# Reading a minibinder interface on a putative thioesterase

The surface covered by this binder includes an exposed strand edge, a neighboring helix and nearby loops of a putative thioesterase from Gynuella sunshinyii. The 85-residue binder lays its third strand along that edge and its second helix against the target's helix. All structures here are models, and computation, not experiment, decides whether a substitution strengthens, weakens or maintains binding.

Target: MTDIQQQAAWTVRIPFHDVDMHGHVHNSVYFPYCETAITEYLRQQGLSEVFSPTAHDYAYHVHKVEFTFHRPSFFEQQLYFHVQPAKLSRTTIEFRVSVYATEEPTPRVQARIVWVCVQNRQIRVQAIAPAVREALIPLLES

Starting binder: MSEEEFEEKKEFIKEFQTPNLNLELYPDDDELVLVIEYTSDDGFSVEFLFIYAKESLSISVESLKQEVLLALDYIYRKYIRIYIQ

Folding the sequences together gives this model.
């Protein structure tokens, strides 16, 4: 098992419904895939409750998403999603997600996904909870 | 991609422009960049940048249409779900 396979937060084998008639993955599916990978990463870090949208008077909205598509993926390919919290501001969290196929040294897709903390059910930006900040700082990319 | 193919793609995305939804398509060196920006009436915004590297520049107009429609559908589902409550 390679380091890429051991370090992935989430993996998926590309299903039939996520590809076009030629077997190519629709690029738009990487968005829900990355959201799943980030959620799974946070679960693995013991942070599911801290980020639960129903457990607090605050929640996280997606504020910015950037995808860079290097190479296409295909039906039945196994993809490995590496998640890295990369940056914290007072109100935002940036995650970087890199997507690899089996045994490939370079990613097929790279994503930057920025969450902003808002008061639950309202559009009012607020600071990241201190417990979230304390949990994420040691996980940031060095 | 030829200038004719690029102009077809630009004409396609014009159909989605609204006061709340801005789409732009432009070349940047060896890459193609699609920007989709949604701004709510309250001023909250979400921005999507799709960067197609050189190896991916074979995207047809039909494939781009599918990507844009799927991305827009996902944006509205995610954004509306958060604000419906």
């Amino acid at each position: 098992m390679t380091d890429i396979q051991q370090q992935a937060a989430w993996t998926v084998r590309i299903p039939f419904h996520d590809v076009d008639m030629h077997g190519h993955v629709h690029n738009s599916v990487y968005f829900p895939y990355c959201e799943t990978a980030i959620t799974e990463y946070l679960r693995q870090q013991g942070l599911s409750e801290v980020f639960s949208p129903t457990a607090h008077d605050y929640a996280y909205h997606v504020h910015k998403v950037e995808f860079t598509f290097h190479r296409p993926s295909f039906f039945e390919q196994q993809l490995y999603f590496h998640v890295q919290p990369a940056k914290l501001s007072r109100t935002t969290i940036e995650f970087r997600v890199s997507v690899y196929a089996t045994e490939e040294p370079t990613p097929r897709v790279q994503a930057r996904i920025v969450w902003v903390c808002v008061q639950n059910r309202q559009i009012r930006v607020q600071a990241i909870a201190p417990a979230v900040r304390e949990a994420l700082i040691p996980l940031l990319e060095s | 991609m030829s200038e004719e193919e690029f102009e077809e793609k630009k004409e396609f995305i014009k159909e989605f422009q609204t006061p709340n939804l801005n789409l732009e398509l432009y070349p940047d060196d060896d890459e193609l960049v699609l920007v989709i920006e949604y701004t709510s009436d309250d001023g909250f915004s979400v921005e999507f940048l799709f960067i197609y590297a050189k190896e991916s520049l074979s995207i047809s107009v039909e494939s781009l249409k599918q990507e844009v429609l799927l991305a827009l559908d996902y944006i509205y589902r995610k954004y509306i779900r958060i604000y419906i409550q």

Substitutions are always in the binder. Each variant is built on and compared with the baseline, the best design so far.

## Variant 1

Loop residue Leu57 has no steady contact with the target. What does Leu57 to Pro do?

It is predicted to be helpful and enters the baseline. Pro57 rests on target Pro72, while binder Ala53 and Glu55 gain contacts with target His70. Proline's rigid ring may hold the loop in place.

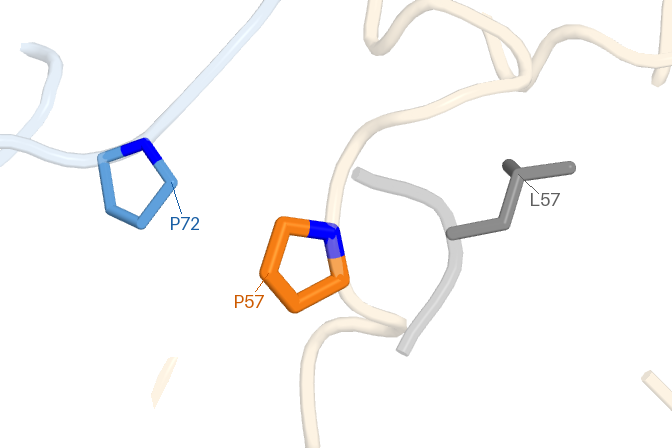
Leu57 to Pro near target Pro72, with the old side chain gray, the new one orange and target residues blue. Dashes in these pictures mark polar contacts in a single prediction; only those that persist from model to model count as bonds in the text.

## Variant 2

Strand residue Ser45 grazes target Val62 and His63. Does Ser45 to Val matter?

The substitution is predicted to be harmless, and the baseline stays. Val45 hydrogen-bonds to target His63 through its backbone, which needs no particular side chain.

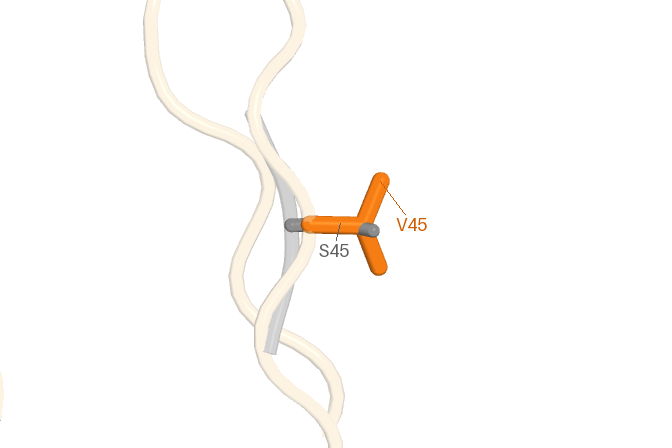
Ser45 to Val, with no target residue close enough to draw.

## Variant 3

Binder Tyr52 lies against target Phe69, Glu55 hydrogen-bonds to target His70, and Pro57 meets target Pro72. What follows from Tyr52 to Pro, Glu55 to Asp and Pro57 to Ala?

The variant is predicted to bind far worse. Pro52 hardly reaches Phe69, and the other two lose steady contact. This end of the interface probably loosens, though no single substitution can be blamed.

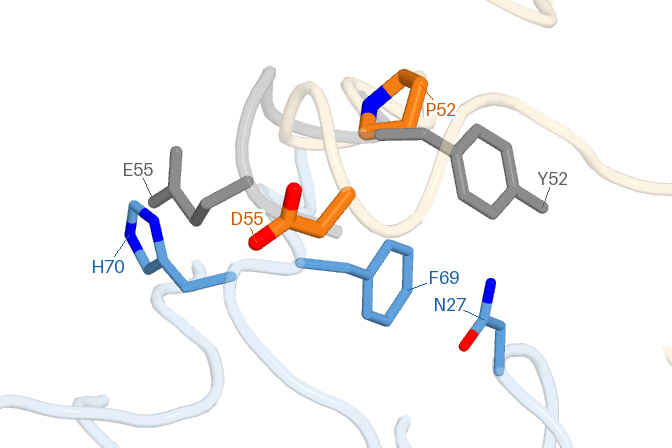
Tyr52 to Pro and Glu55 to Asp near target Asn27, Phe69 and His70.

## Variant 4

Loop residue Ala53 pairs backbones with target Phe69 and touches His70; helix residue Lys78 forms a salt bridge with target Glu35. How do Ala53 to Leu and Lys78 to Arg fare?

Together they are predicted to be very harmful. The model cannot place the binder reliably, so contacts offer no explanation.

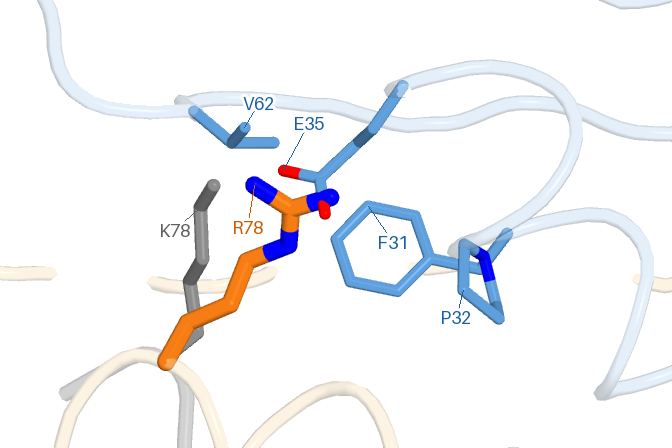
Lys78 to Arg, overlaid on the earlier pose, near target Phe31, Glu35 and Val62.

## Variant 5

Helix residue Gln66 brushes target Asp20 and His26. What comes of Gln66 to Arg?

Predicted binding is essentially unchanged, so Gln66 stays. Arg66 hydrogen-bonds to His26, but binder Glu67 stops leaning on that histidine, and such trades may cancel.

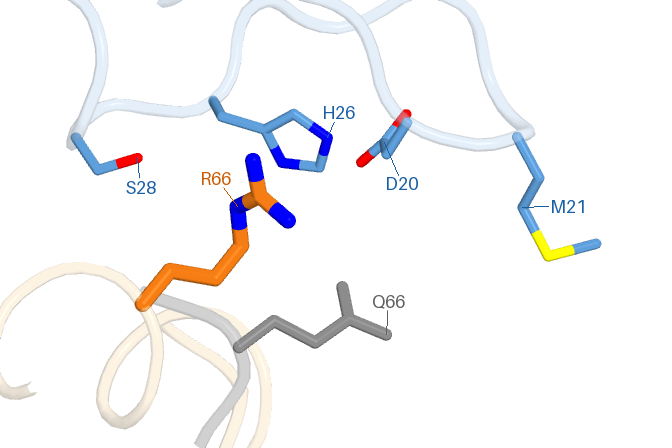
Gln66 to Arg near target Asp20 and His26.

## Variant 6

Binder Ala53 sits against target Phe69 and His70, while loop residue Ile82 has no steady partner. What happens with Ala53 to Leu and Ile82 to Pro?

This pair is predicted to bind much worse, and no reliable pose emerges. Suspicion falls on Leu53, shared with variant 4.

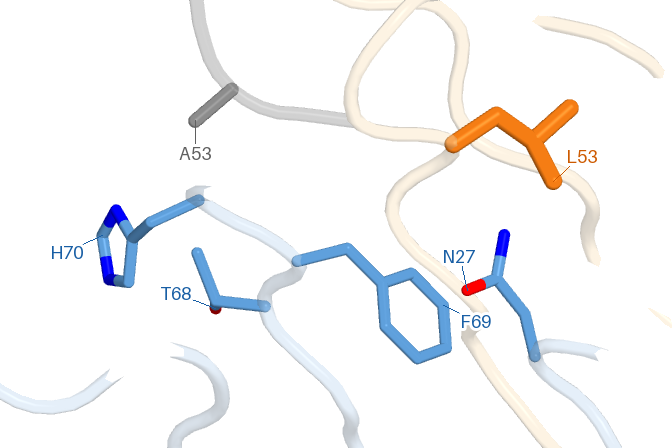
Ala53 to Leu, overlaid on the earlier pose, near target Thr68, Phe69 and His70.

## Variant 7

Binder Glu55 touches and hydrogen-bonds to target His70. What does Glu55 to Asp do alone?

It is predicted to be harmful. Asp55 makes no steady contact: it keeps the charge but, one carbon shorter, probably cannot reach the histidine.

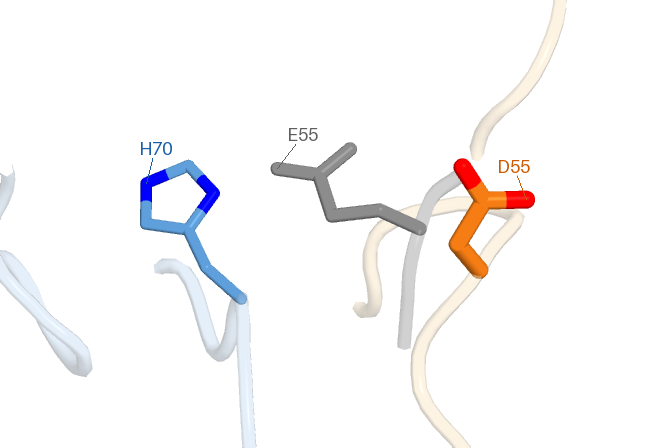
Glu55 to Asp near target His70.

## Variant 8

Binder Ile82 has no lasting hold on the target. How does Ile82 to Pro fare alone?

The change is predicted to be harmless and is not kept. Pro82 also lacks steady contact, suggesting a permissive position.

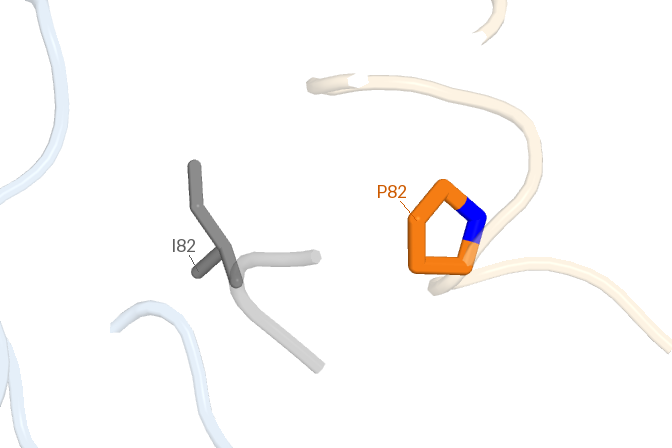
Ile82 to Pro, with no target residue close enough to draw.

## Variant 9

Binder Lys78 pairs with target Glu35. What is the effect of Lys78 to Arg alone?

Predicted binding stays about level, and the baseline stands. Arg78 preserves the salt bridge, so either positive side chain seems to serve.

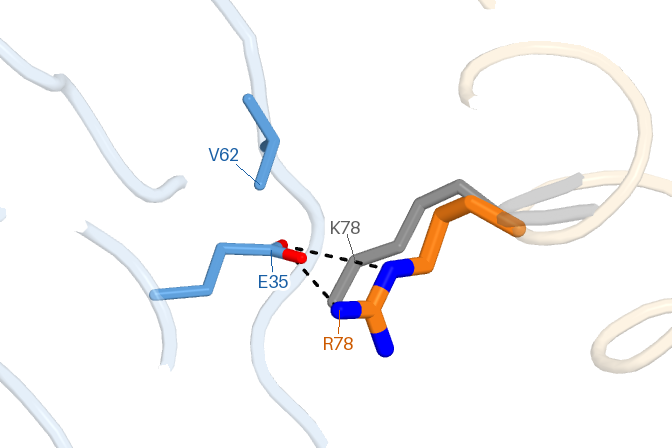
Lys78 to Arg near target Glu35 and Val62.

## Variant 10

Strand residue Phe50 contacts target Ser28 and Phe69, helix residue Glu62 has no steady partner, and terminal Gln85 grazes target Arg121. What about Phe50 to Asn, Glu62 to Arg and Gln85 to Ile?

The trio is predicted to be very harmful. Asn50 retains only Phe69, neither Arg62 nor Ile85 engages the target, and binder Glu55 releases target His70. Putting a small polar group on an aromatic patch is a plausible cause, though it is not tested alone.

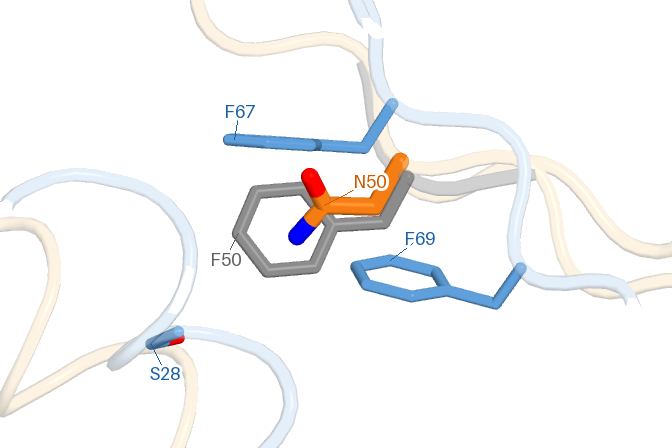
Phe50 to Asn near target Ser28, Phe67 and Phe69.

## Variant 11

Binder Glu55 holds target His70. On the binder's helix, Leu70 meets target His26 and Ser28, and Tyr74 covers target Ser28, Phe31 and Pro32. What results from Glu55 to Asp, Leu70 to Phe and Tyr74 to Gln?

Far worse binding is predicted. Asp55 scarcely touches His70, Phe70 adds target Val29, and Gln74 keeps only Pro32. Asp55 is already costly alone, and losing the aromatic cover over Phe31 may add to the damage.

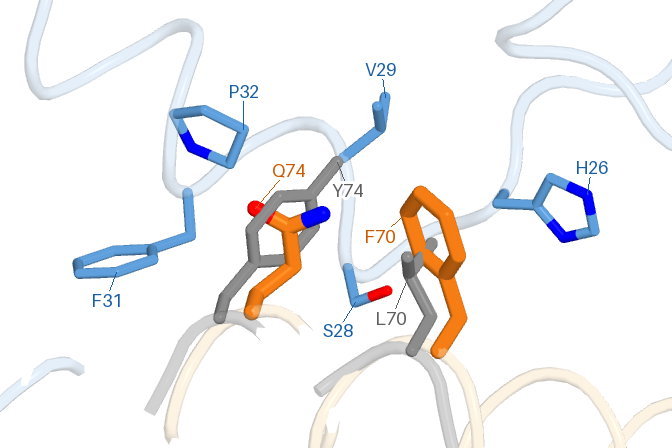
Leu70 to Phe and Tyr74 to Gln near target His26, Val29, Phe31 and Pro32.

## Variant 12

Loop residue Ser56 skims target Phe69 and His70, while binder Tyr74 covers target Ser28, Phe31 and Pro32. How do Ser56 to Lys and Tyr74 to His perform?

They are predicted to bind far worse. His74 trades Ser28 for a hydrogen bond to target Glu35. Lys56 makes only glancing contacts, and binder Glu55 and Pro57 lose interactions. Either the smaller ring or a disturbed loop could be responsible.

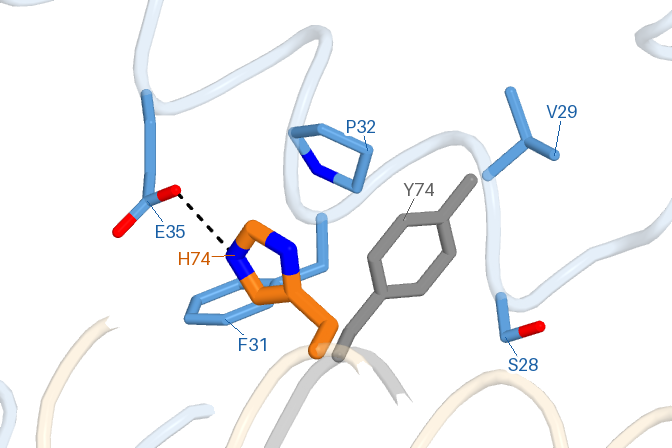
Tyr74 to His near target Ser28, Phe31, Pro32 and Glu35.

## Variant 13

Binder Ser45 grazes target Val62 and His63; strand residue Leu49 pairs backbones with target Val65 and Phe67 and touches Glu66; helix residue Glu67 hydrogen-bonds to target His26, Asn27 and Ser28. What do Ser45 to Val, Leu49 to Ile and Glu67 to Asp achieve?

The combination is predicted to be helpful, and all three join the baseline. Val45 bonds to His63 through its backbone, Ile49 keeps leucine's contacts, and Asp67 gives up His26 while bonding to Asn27 and Ser28. Valine and isoleucine favor strands and may steady the pairing, but Val45 alone makes no difference and the credit cannot be divided.

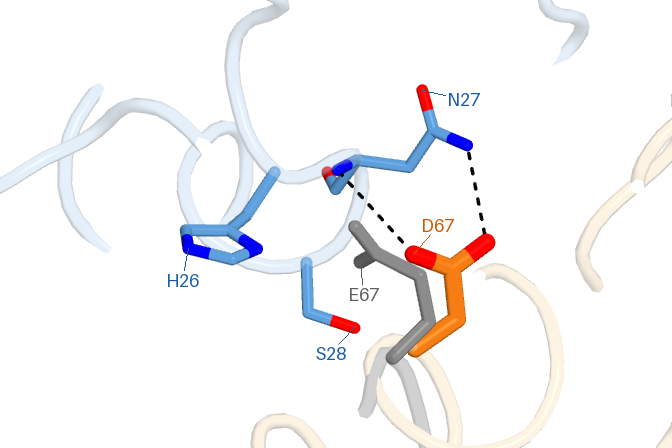
Glu67 to Asp near target His26, Asn27 and Ser28.

## Variant 14

Binder Lys78 pairs with target Glu35, and its helix neighbor Tyr79 rests on target Val62. What follows from Lys78 to Arg with Tyr79 to Thr?

This variant is predicted to bind better and becomes the baseline. Arg78 keeps the salt bridge, lies against target Phe31 and Val62, and adds a backbone hydrogen bond with target His61. Thr79 only brushes target His61 and Ile123. Since arginine alone is neutral on the earlier baseline, the smaller neighbor may give it room.

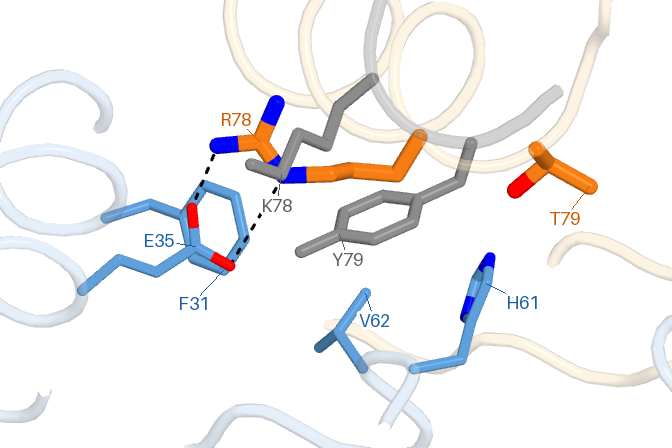
Lys78 to Arg and Tyr79 to Thr near target Phe31, Glu35, His61 and Val62.

## Variant 15

Binder Val45 bonds through its backbone to target His63, and Glu55 holds target His70. What comes of Val45 to Ala and Glu55 to Ile?

The pair is predicted to be very harmful, leaving no dependable pose to inspect. Isoleucine's side chain cannot hydrogen-bond to His70, which may contribute, as may alanine's weaker preference for strands.

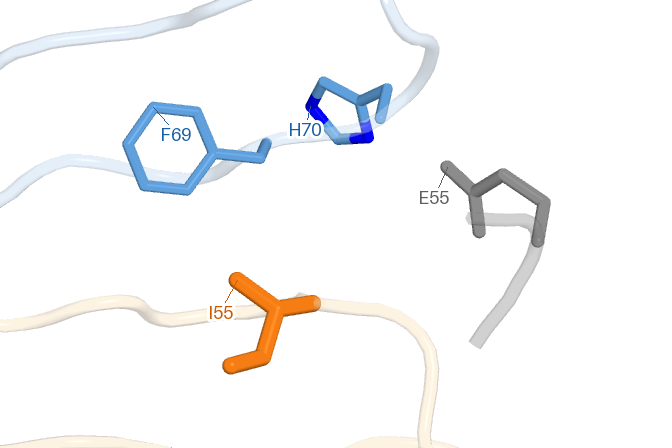
Glu55 to Ile, overlaid on the earlier pose, near target Phe69 and His70.

## Variant 16

Binder Phe50 contacts target Ser28, Phe67 and Phe69, Tyr52 also meets Phe69, and Glu55 holds target His70. How do Phe50 to Trp, Tyr52 to Gly and Glu55 to Lys fare?

Much worse binding is predicted. Trp50 keeps the same partners, but Gly52 hardly touches Phe69 and Lys55 loses His70. Those two losses are the likelier causes.

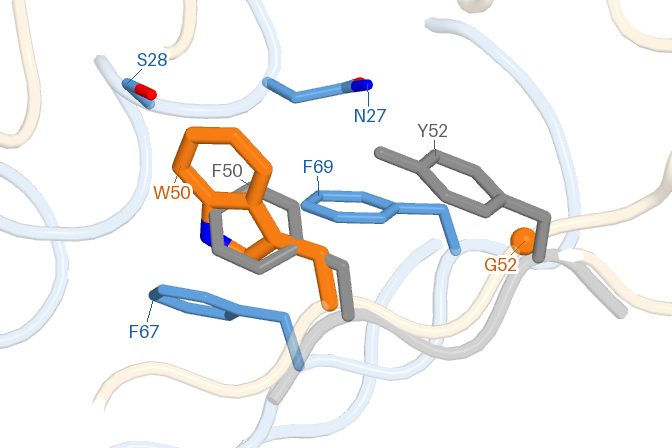
Phe50 to Trp and Tyr52 to Gly near target Ser28, Phe67 and Phe69.

## Variant 17

Binder Ala53 pairs backbones with target Phe69 and touches His70. What does Ala53 to Leu do alone?

It is predicted to be very harmful. Leu53 keeps those contacts and adds target Thr68, yet binder Glu55 loses His70. The bulkier side chain probably displaces the loop, which would also fit variants 4 and 6.

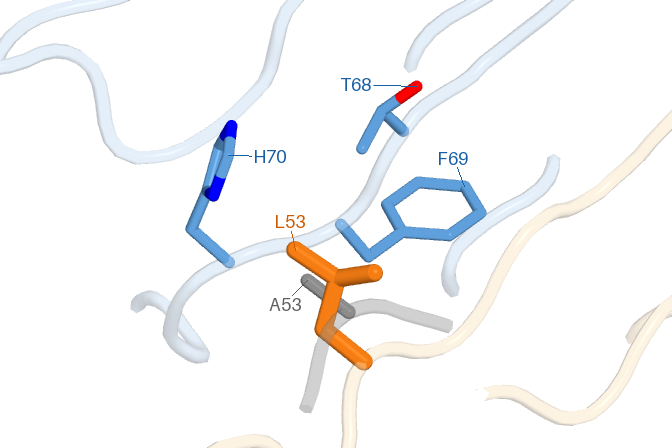
Ala53 to Leu near target Thr68, Phe69 and His70.

## What this target wants

The best design is variant 14, predicted to bind far better than the start. It carries Ser45 to Val, Leu49 to Ile, Leu57 to Pro, Glu67 to Asp, Lys78 to Arg and Tyr79 to Thr.

Final binder: MSEEEFEEKKEFIKEFQTPNLNLELYPDDDELVLVIEYTSDDGFVVEFIFIYAKESPSISVESLKQDVLLALDYIYRRTIRIYIQ

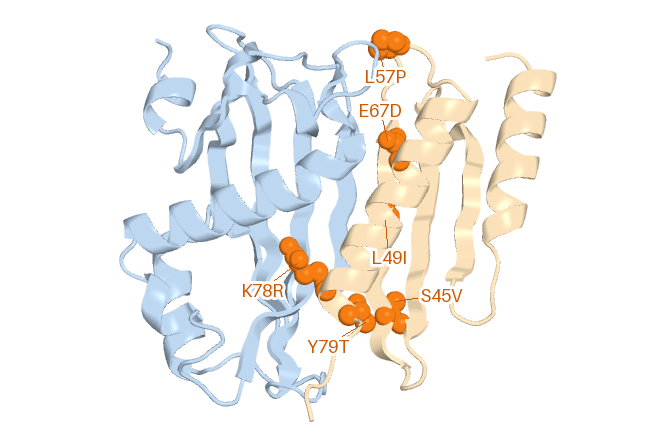
The final complex, with the target pale blue, the binder pale orange and side chains that differ from the start as orange spheres.

The predictions favor a binder strand whose backbone, from position 45 to 53, pairs with target His63 through Phe69. The best design puts strand-forming side chains at 45 and 49, and aromatic ones at 44, 48, 50 and 52 against hydrophobic target residues such as Val116, Phe31 and Phe69.

In the following loop, they favor small Ala53, Glu55 to reach target His70, and Pro57 against target Pro72. On the helix, the preferred set is Asp67 at target Asn27 and Ser28, Leu70 beside target His26, Tyr74 over target Phe31 and Pro32, and Arg78 at target Glu35, with small Thr79 next to it.

The clearest things to avoid are leucine's bulk at binder position 53 and a shorter acid at 55. Removing the aromatic ring at 50 or 52, or replacing Tyr74, also looks unfavorable, although that evidence comes only from combined substitutions.